Minibinder design against a DUF695 domain-containing protein

The target is a DUF695 domain-containing protein from Paenibacillaceae.

Target sequence: MSDQWKVYLSKSKTLIRVDVGIIEDVPINDAVTLLEVNIKSRSFFSKKLDNELVGKVEDEIDSHLTDLDFVVGAITYADSKSFYYYTKQKDLLFNMLNKVLSKYKKLKCVISIGDDPNWQFYLENLYPDDLKSN

Starting binder: RNSEPEYIIEERREGGRTHYIVQVSPNLEVHIDVDPRGRARVEYRGADPEPVREAAREVAAVLLRLLVN

Predicted structure:
Amino acid sequence: MSDQWKVYLSKSKTLIRVDVGIIEDVPINDAVTLLEVNIKSRSFFSKKLDNELVGKVEDEIDSHLTDLDFVVGAITYADSKSFYYYTKQKDLLFNMLNKVLSKYKKLKCVISIGDDPNWQFYLENLYPDDLKSN
Amino acid sequence: RNSEPEYIIEERREGGRTHYIVQVSPNLEVHIDVDPRGRARVEYRGADPEPVREAAREVAAVLLRLLVN
């Protein structure tokens, strides 16, 4: 496991996992598309997310990623979890995500996609403020 | 928006178990062990005055809400 991953509890009470070393290895304007996978439970009685099942989703996604796809972090909310990827191959990654996620009928999964060539979301929402250089 | 850390968390994974450690103060840690089925155990290691112990209990409660099914 990389020594470059950090985990923290944010002041907004979310659990954040982030690869703080990845920005040094990926040139600006190289992997320009950000994808978010937000996962919630479909349960009518409990909104609590089955973390074991979500772990299986994460593992299956990871098994299909290529060297054109970059896992940058995750945010755990009280009732959902989001995984974040930057990619050079947005159509292929989007199609793969749809195929994987469709197999998990107990989960409500939403994919969001957008251009972020400067990795602004990563720097502003995942990378911990106290590690930023002056 | 900016990500502002409140507590740095040490995460240790072994098989399907995950152990979380939060240093609330120099003398008090919160330990949370989550098993493969999502059940959690909380342990407070060390000792501090009540205001710090209250903060540790609040950290534990937040993390349990985020980590337990």
């Amino acid at each position: 496991m990389s020594d470059q991953w950090k985990v923290y509890l944010s002041k907004s009470k979310t659990l954040i996992r982030v690869d703080v070393g990845i920005i040094e290895d990926v040139p600006i304007n190289d992997a320009v598309t950000l994808l978010e996978v937000n996962i919630k439970s479909r349960s009518f009685f409990s909104k609590k997310l089955d973390n074991e099942l979500v772990g299986k989703v994460e593992d299956e996604i990871d098994s299909h990623l290529t060297d054109l796809d970059f896992v940058v972090g995750a945010i755990t909310y009280a009732d959902s979890k989001s995984f974040y990827y930057y990619t050079k191959q947005k159509d292929l990654l989007f199609n793969m995500l749809n195929k994987v996620l469709s197999k998990y009928k107990k989960l409500k999964c939403v994919i969001s996609i957008g251009d972020d060539p400067n990795w602004q979301f990563y720097l502003e929402n995942l990378y911990p403020d106290d590690l930023k250089s002056n | 928006r900016n990500s502002e850390p409140e507590y740095i968390i040490e995460e240790r994974r072994e098989g399907g178990r995950t152990h979380y450690i939060v240093q609330v103060s120099p003398n008090l840690e919160v330990h949370i062990d989550v098993d493969p089925r999502g059940r959690a155990r909380v342990e407070y290691r060390g000792a501090d005055p009540e205001p710090v112990r209250e903060a540790a209990r609040e950290v534990a409660a937040v993390l349990l809400r985020l980590l337990v099914n």

All structures and outcomes here are computed predictions, not measurements.

After S3A/I8L, the predicted affinity for the target is higher. In the binder's N-terminal loop, A3 keeps serine's packing against target N125 and L126 and its backbone hydrogen bond with D129. Position 8, on the binder's first strand, only grazes the target before and after. The contacts do not explain the gain. This variant becomes the reference, the best design so far, on which further substitutions are made.

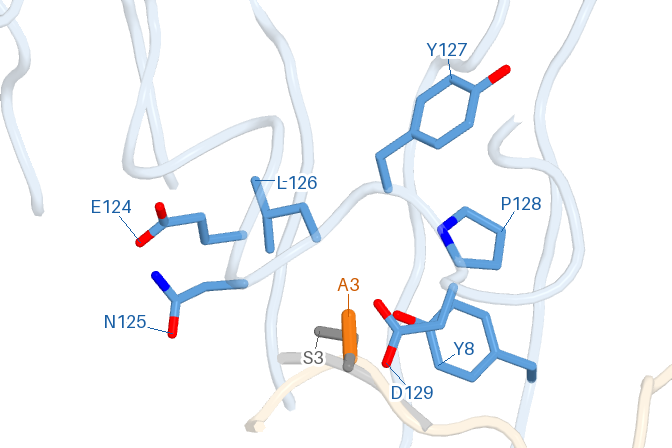
S3A beside target N125, L126 and D129, with the old side chain gray, the new one orange and target residues blue. In every panel, a dashed line is a polar contact in that particular model; only those that persist from model to model count as bonds in the text.

With A3S/E4D, predicted affinity falls below that of the reference. Binder S3 adds hydrogen bonds to target E124 and D129 but leaves L126, while D4, on the binder's first strand, gains a salt bridge with target K11. These polar contacts may not repay the cost of shedding water. The reference stands.

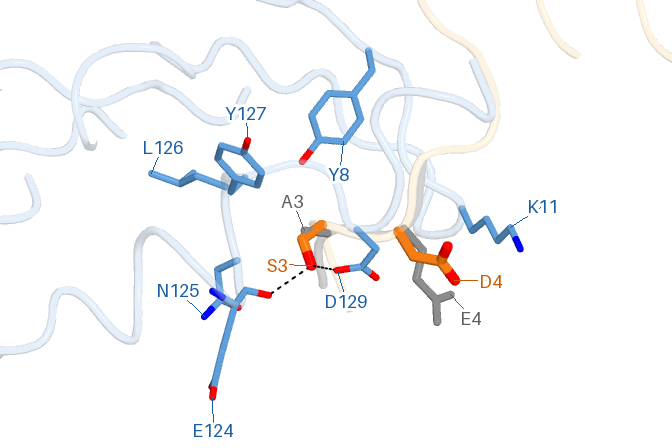
A3S/E4D with target K11, E124, N125, L126 and D129.

After A3P/E4D, the binder is expected to bind far more loosely and is set aside. Binder P3 reaches target Y8 and I16 but loses L126 and the backbone bond with D129, and binder L63 leaves target L9. The previous variant shares E4D, so the extra drop points to proline, plausibly because it restricts the backbone and has no amide hydrogen to donate.

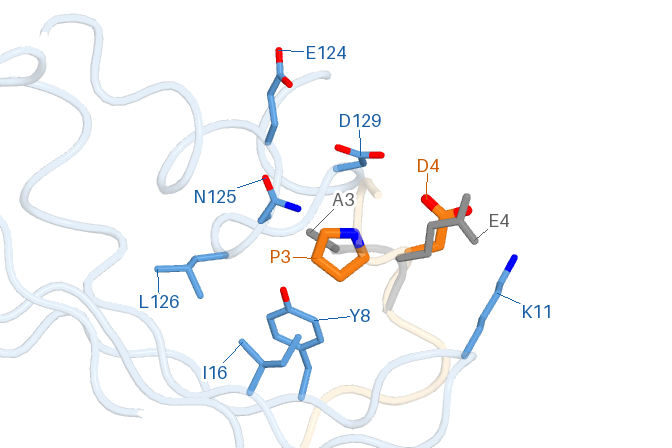
A3P/E4D near target Y8, K11, I16, N125 and D129.

N2Q/L66M seems to hurt predicted binding, and neither substitution is kept. Binder Q2 loses asparagine's hydrogen bond and packing with target N125. On the binder's helix, L66 nestles among target T14, L15, T76 and Y77; methionine retains only T76, adding a backbone bond to target N51. Branched leucine may fill this site better, though either loss could matter.

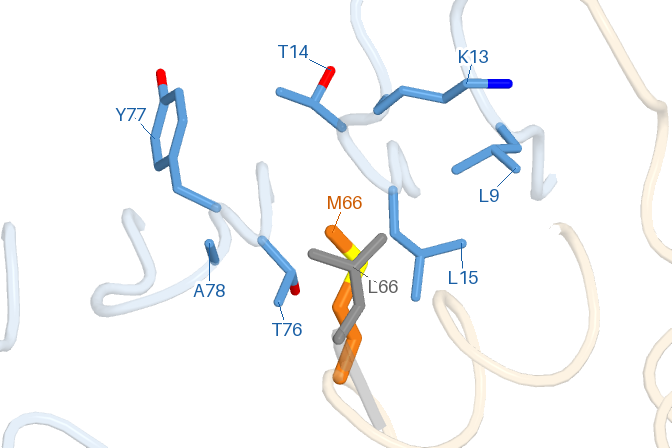
L66M among target T14, L15, T76 and Y77.

The binder carrying Y7H/N69S falls far short of the reference in predicted binding. On the first strand, H7 preserves tyrosine's backbone pairing and packing with target L9. At the binder's C terminus, S69 rests against target N51 without asparagine's hydrogen bonds to it or contact with D50, and binder R65 loses its backbone bond to target K48. The visible losses lie near the tail, but histidine may also contribute.

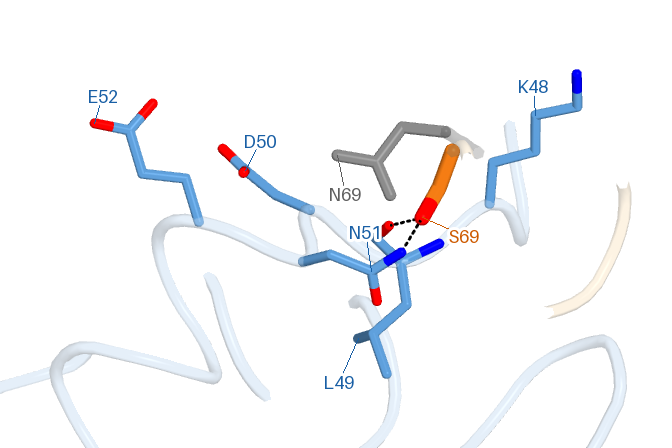
N69S beside target K48, D50 and N51.

After P5I/R65A, the computed affinity is higher, making this variant the reference. Binder I5, on the first strand, keeps proline's contacts with target Y8 and P128 and extends to D130. On the helix, A65 lacks arginine's backbone bond to target K48 and only brushes A78. Isoleucine suits a strand and offers more nonpolar surface, a plausible benefit that cannot be separated from removing arginine.

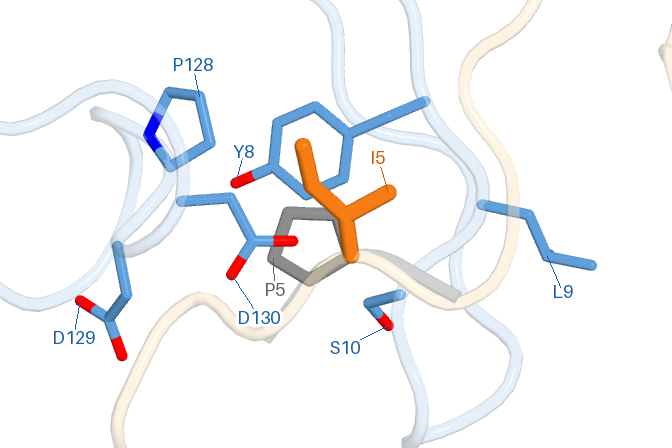
P5I against target Y8, P128 and D130.

With A3Y/L67V, predicted affinity is greatly diminished, and the reference stays. Binder Y3 keeps alanine's contacts with target N125 and D129, and V67 on the helix keeps leucine's backbone bond to target N51. The contacts leave the drop unexplained; tyrosine's bulk or valine's weaker helix preference could be responsible.

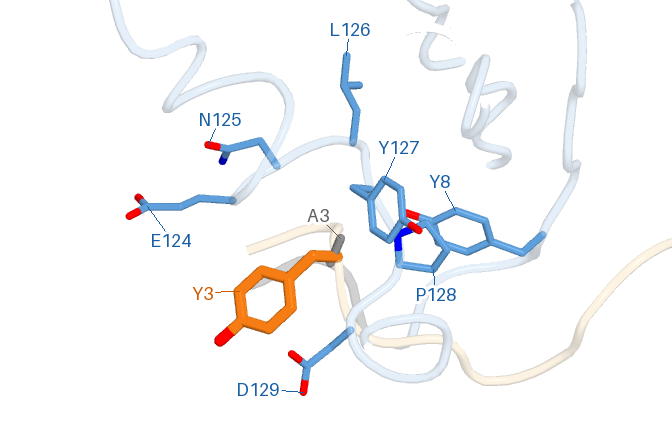
A3Y near target N125, P128 and D129.

After E4L/N69Q, the binder is predicted to bind more loosely, so both are dropped. Binder L4 still pairs with target K11 and replaces a like-charge approach to D129 with packing. Binder Q69 turns a glancing contact into packing on target L49 and a hydrogen bond to the Y77 backbone. Both changes look favorable locally and do not account for the result.

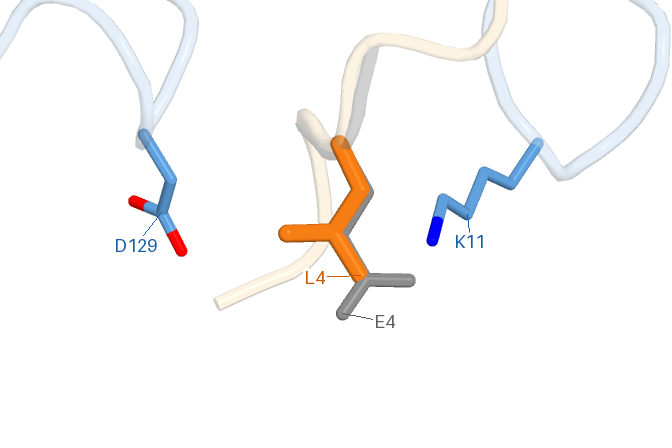
E4L with target K11 and D129.

Y7M/I9M appears to hurt modelled binding badly and is not retained. Backbone pairing with the target strand survives, but binder M7 loses tyrosine's packing on target L9. Binder M9, just past the first strand, also leaves target L9, touching L15 alongside V7 and Y8. Flexible methionines may cover this nonpolar patch less well than a ring and a branched side chain.

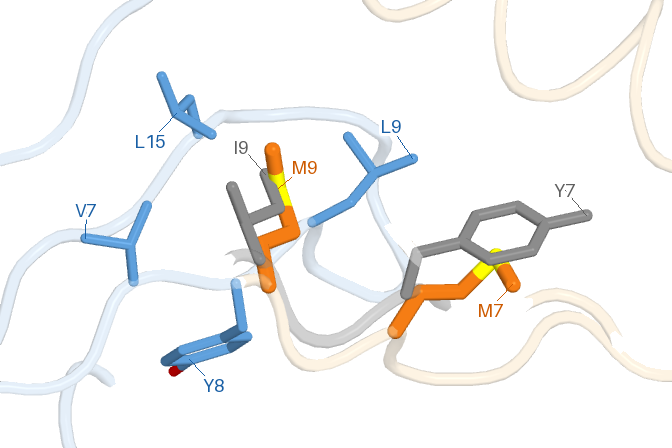
Y7M/I9M along target V7, Y8, L9 and L15.

Carrying E11P/L67P, the binder greatly underperforms the reference in predicted binding, and no reliable placement on the target emerges. In the reference, E11 on the second strand lies against target V7 and forms a salt bridge with R17, while binder L67 bonds through its backbone to target N51. Proline could disrupt both strand and helix, besides removing the charge pair.

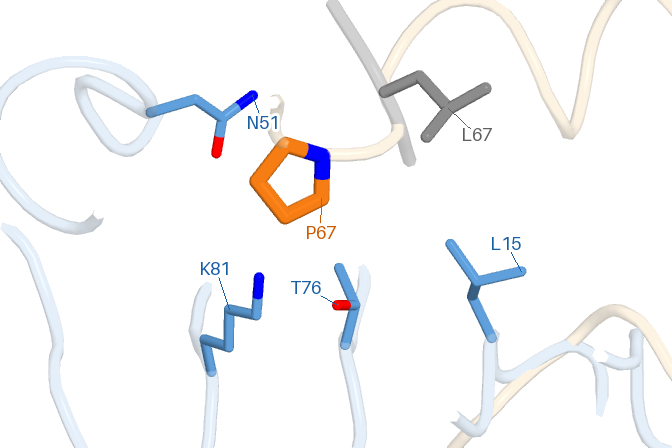
L67P laid onto the earlier design's pose, near target L15, N51, T76 and K81.

After R1L/A3S, the predicted affinity is lower, leaving the reference unchanged. The binder's first residue merely skims the target as either arginine or leucine. Binder S3 keeps alanine's contacts and again bonds to the backbone of target E124. Serine has now accompanied a loss with different partner substitutions, which suggests a preference for alanine without isolating it.

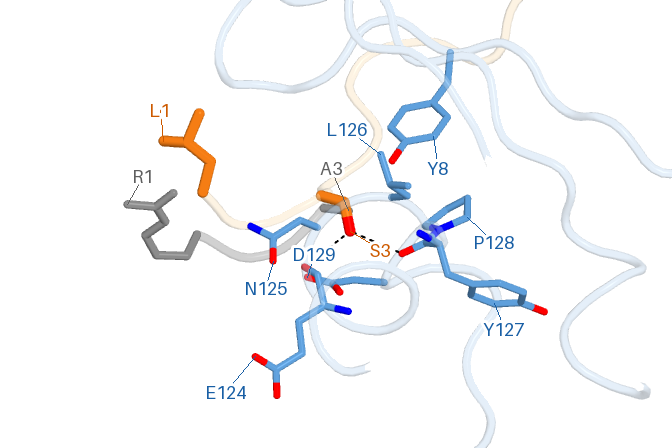
R1L/A3S beside target E124, N125 and D129.

With L8Q/E11Q, computed affinity drops far below the reference. Binder position 8 stays peripheral, but Q11 loses the salt bridge to target R17 and most of its contact with V7. Binder A3 also slips off target N125. Glutamine is about the size of glutamate, so the missing charge is a likely cause, although a polar residue at position 8 may share the blame.

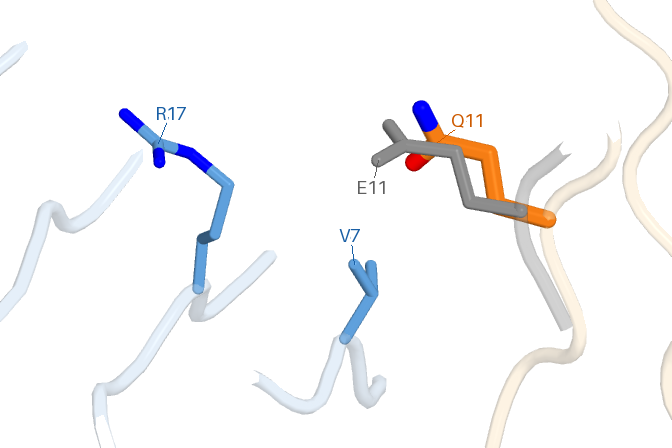
E11Q facing target V7 and R17.

After I5V/L66N, binding is expected to be much looser, and the variant is discarded. Binder V5 retains isoleucine's packing partners and adds a backbone bond to target D129. Binder N66 keeps target T76 but gives up T14, L15 and Y77. Nearby, binder L67 picks up target L15 while binder V62 leaves target K13. As with methionine, the lost packing suggests that this site favors leucine at position 66.

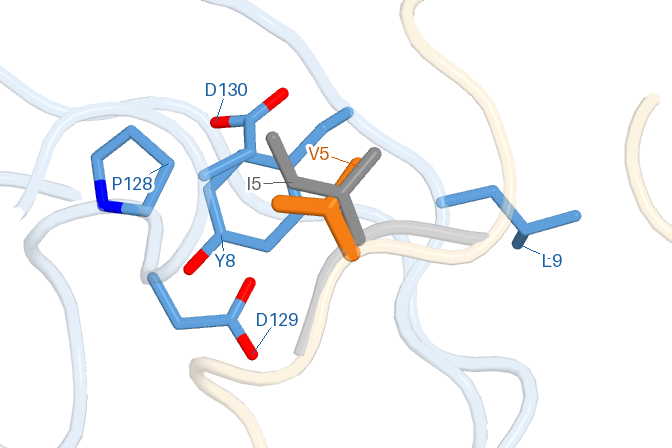
I5V against target Y8, P128, D129 and D130.

E4K/I5P seems to weaken predicted binding and is not carried forward. Binder K4 converts the like-charge approach to target D129 into a salt bridge, while P5 gives up target D130. Any benefit from the charge pair may be outweighed by returning proline to the strand, though lysine itself could be unfavorable.

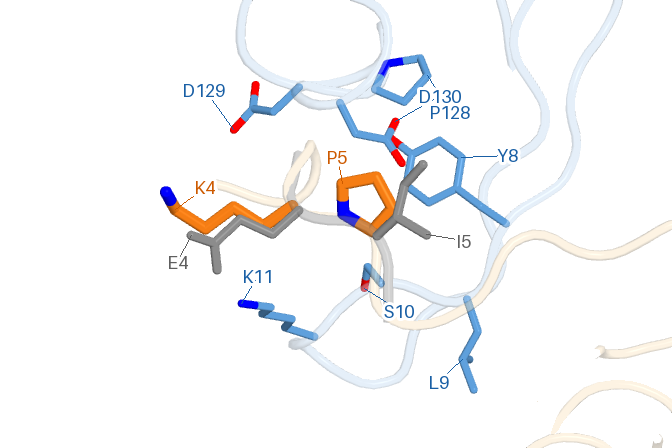
E4K/I5P near target Y8, K11, P128, D129 and D130.

The binder with I5H/L8M roughly matches the reference in predicted binding and does not replace it. Its pose shifts: H5 loses isoleucine's packing, while M8 now engages target K6, Y8 and P128, and binder E6 reaches target Y8, P128 and the D129 backbone. These gains may offset the loss of backbone bonds from binder A3 and E4 to target D129 and K11.

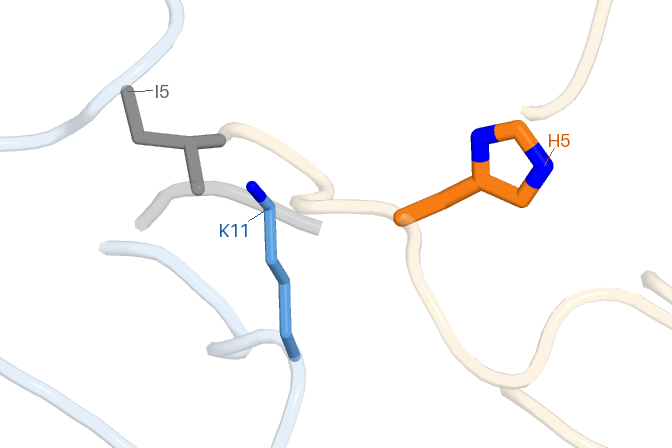
I5H near target K11, with the old binder laid onto the new pose.

After L8K/L67I, the modelled affinity is far lower, so the reference holds. Binder I67 keeps the backbone bond to target N51. The pose shifts here too, with the same gains at binder E6 and losses at A3 and E4, but K8 only skirts target V7, Y8 and D130. Lysine may lack methionine's compensating packing, and isoleucine may suit the helix less well than leucine.

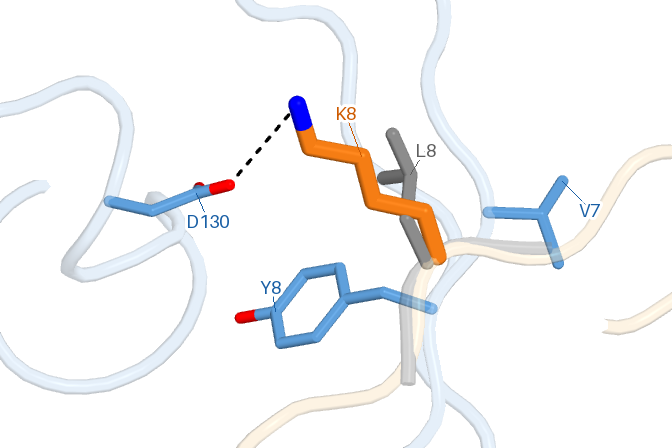
L8K beside target V7, Y8 and D130.

With A3R/I9V, predicted affinity is diminished relative to the reference. Binder R3 adds salt bridges to target E124 and D129 but approaches the positive K132. Binder V9 keeps its backbone pairing yet trades target L9 for L15, as methionine did. That trade, or the cost of confining a long arginine near a like charge, may outweigh the new bridges.

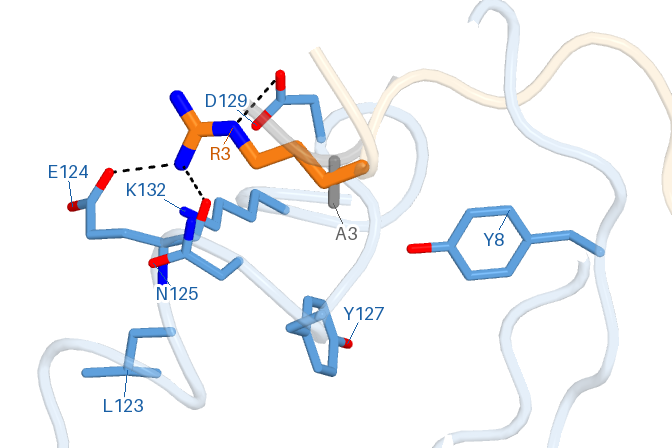
A3R among target E124, N125, D129 and K132.

After V68L/N69L, the binder is predicted to hold the target more loosely, and neither leucine is adopted. In the binder's tail, position 68 remains marginal, while L69 gains packing on target L49, A78 and D79. Binder V62 loses target K13, so the greasier tail may gain its contacts at the expense of the helix.

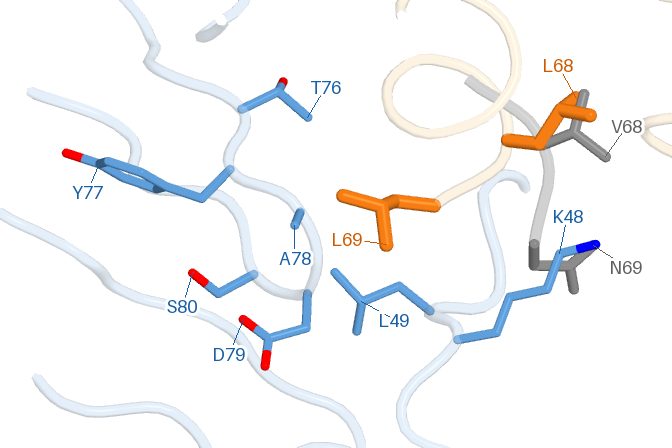
V68L/N69L near target K48, L49, A78 and D79, with the old binder laid onto the new pose.

E6A/V68A seems to help predicted binding, and this variant becomes the reference. On the first strand, A6 keeps the backbone pairing with target L9 and packing on K11 while giving up glutamate's salt bridge to K13. Binder A68 gains a backbone bond to target K48, where valine only grazed N51. The bridge appears dispensable, and the smaller tail residue may settle more easily, but neither substitution is tested alone.

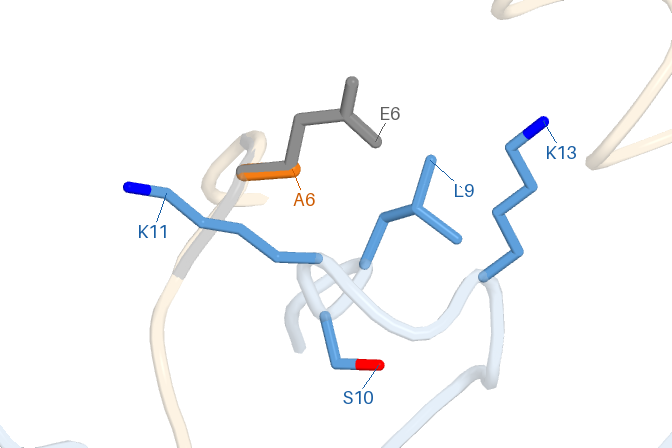
E6A beside target L9, K11 and K13.

The best design overall carries S3A/P5I/E6A/I8L/R65A/V68A. It is predicted to bind far better than the starting binder, with a confidently modelled interface.

Final sequence: RNAEIAYLIEERREGGRTHYIVQVSPNLEVHIDVDPRGRARVEYRGADPEPVREAAREVAAVLLALLAN

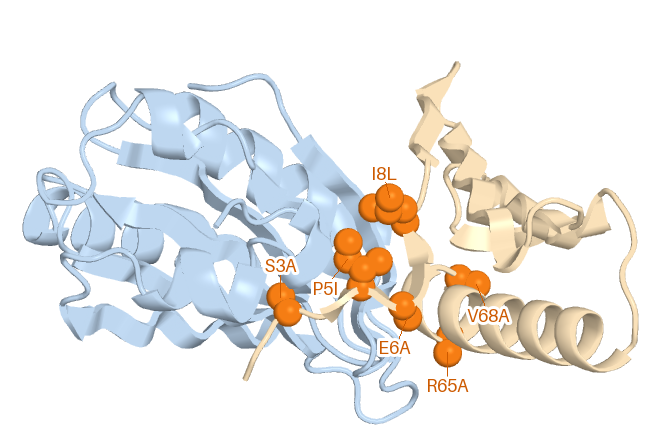
The final complex, with the target pale blue, the binder pale orange and side chains that differ from the start as orange spheres.

The predictions favor a binder whose positions 4, 6, 7 and 9 pair through the backbone with target K11, L9 and V7. Because substitutions come in pairs, side-chain preferences are inferences. Along this stretch they point to binder Y7 and I9 covering target L9, a nonpolar I5 against target Y8 and P128, and a nonpolar residue at binder position 8. An acidic binder E11 is favored opposite target R17. Small alanines suit binder positions 3 and 6, and no variant replacing E4 comes out ahead, despite its proximity to target D129.

On the binder's helix, the predictions favor L66 among target T14, L15, T76 and Y77, supported by binder V62 and L67. Alanine suffices at binder positions 65 and 68, which reach target K48 through their backbones. They disfavor proline in the contacting segments, polar or flexible replacements for the binder's I9 or L66 packing where tried, bulk at position 3 and a leucine-rich tail. Added salt bridges do not by themselves signal better predicted binding; preserving strand pairing and close nonpolar packing is the better guide.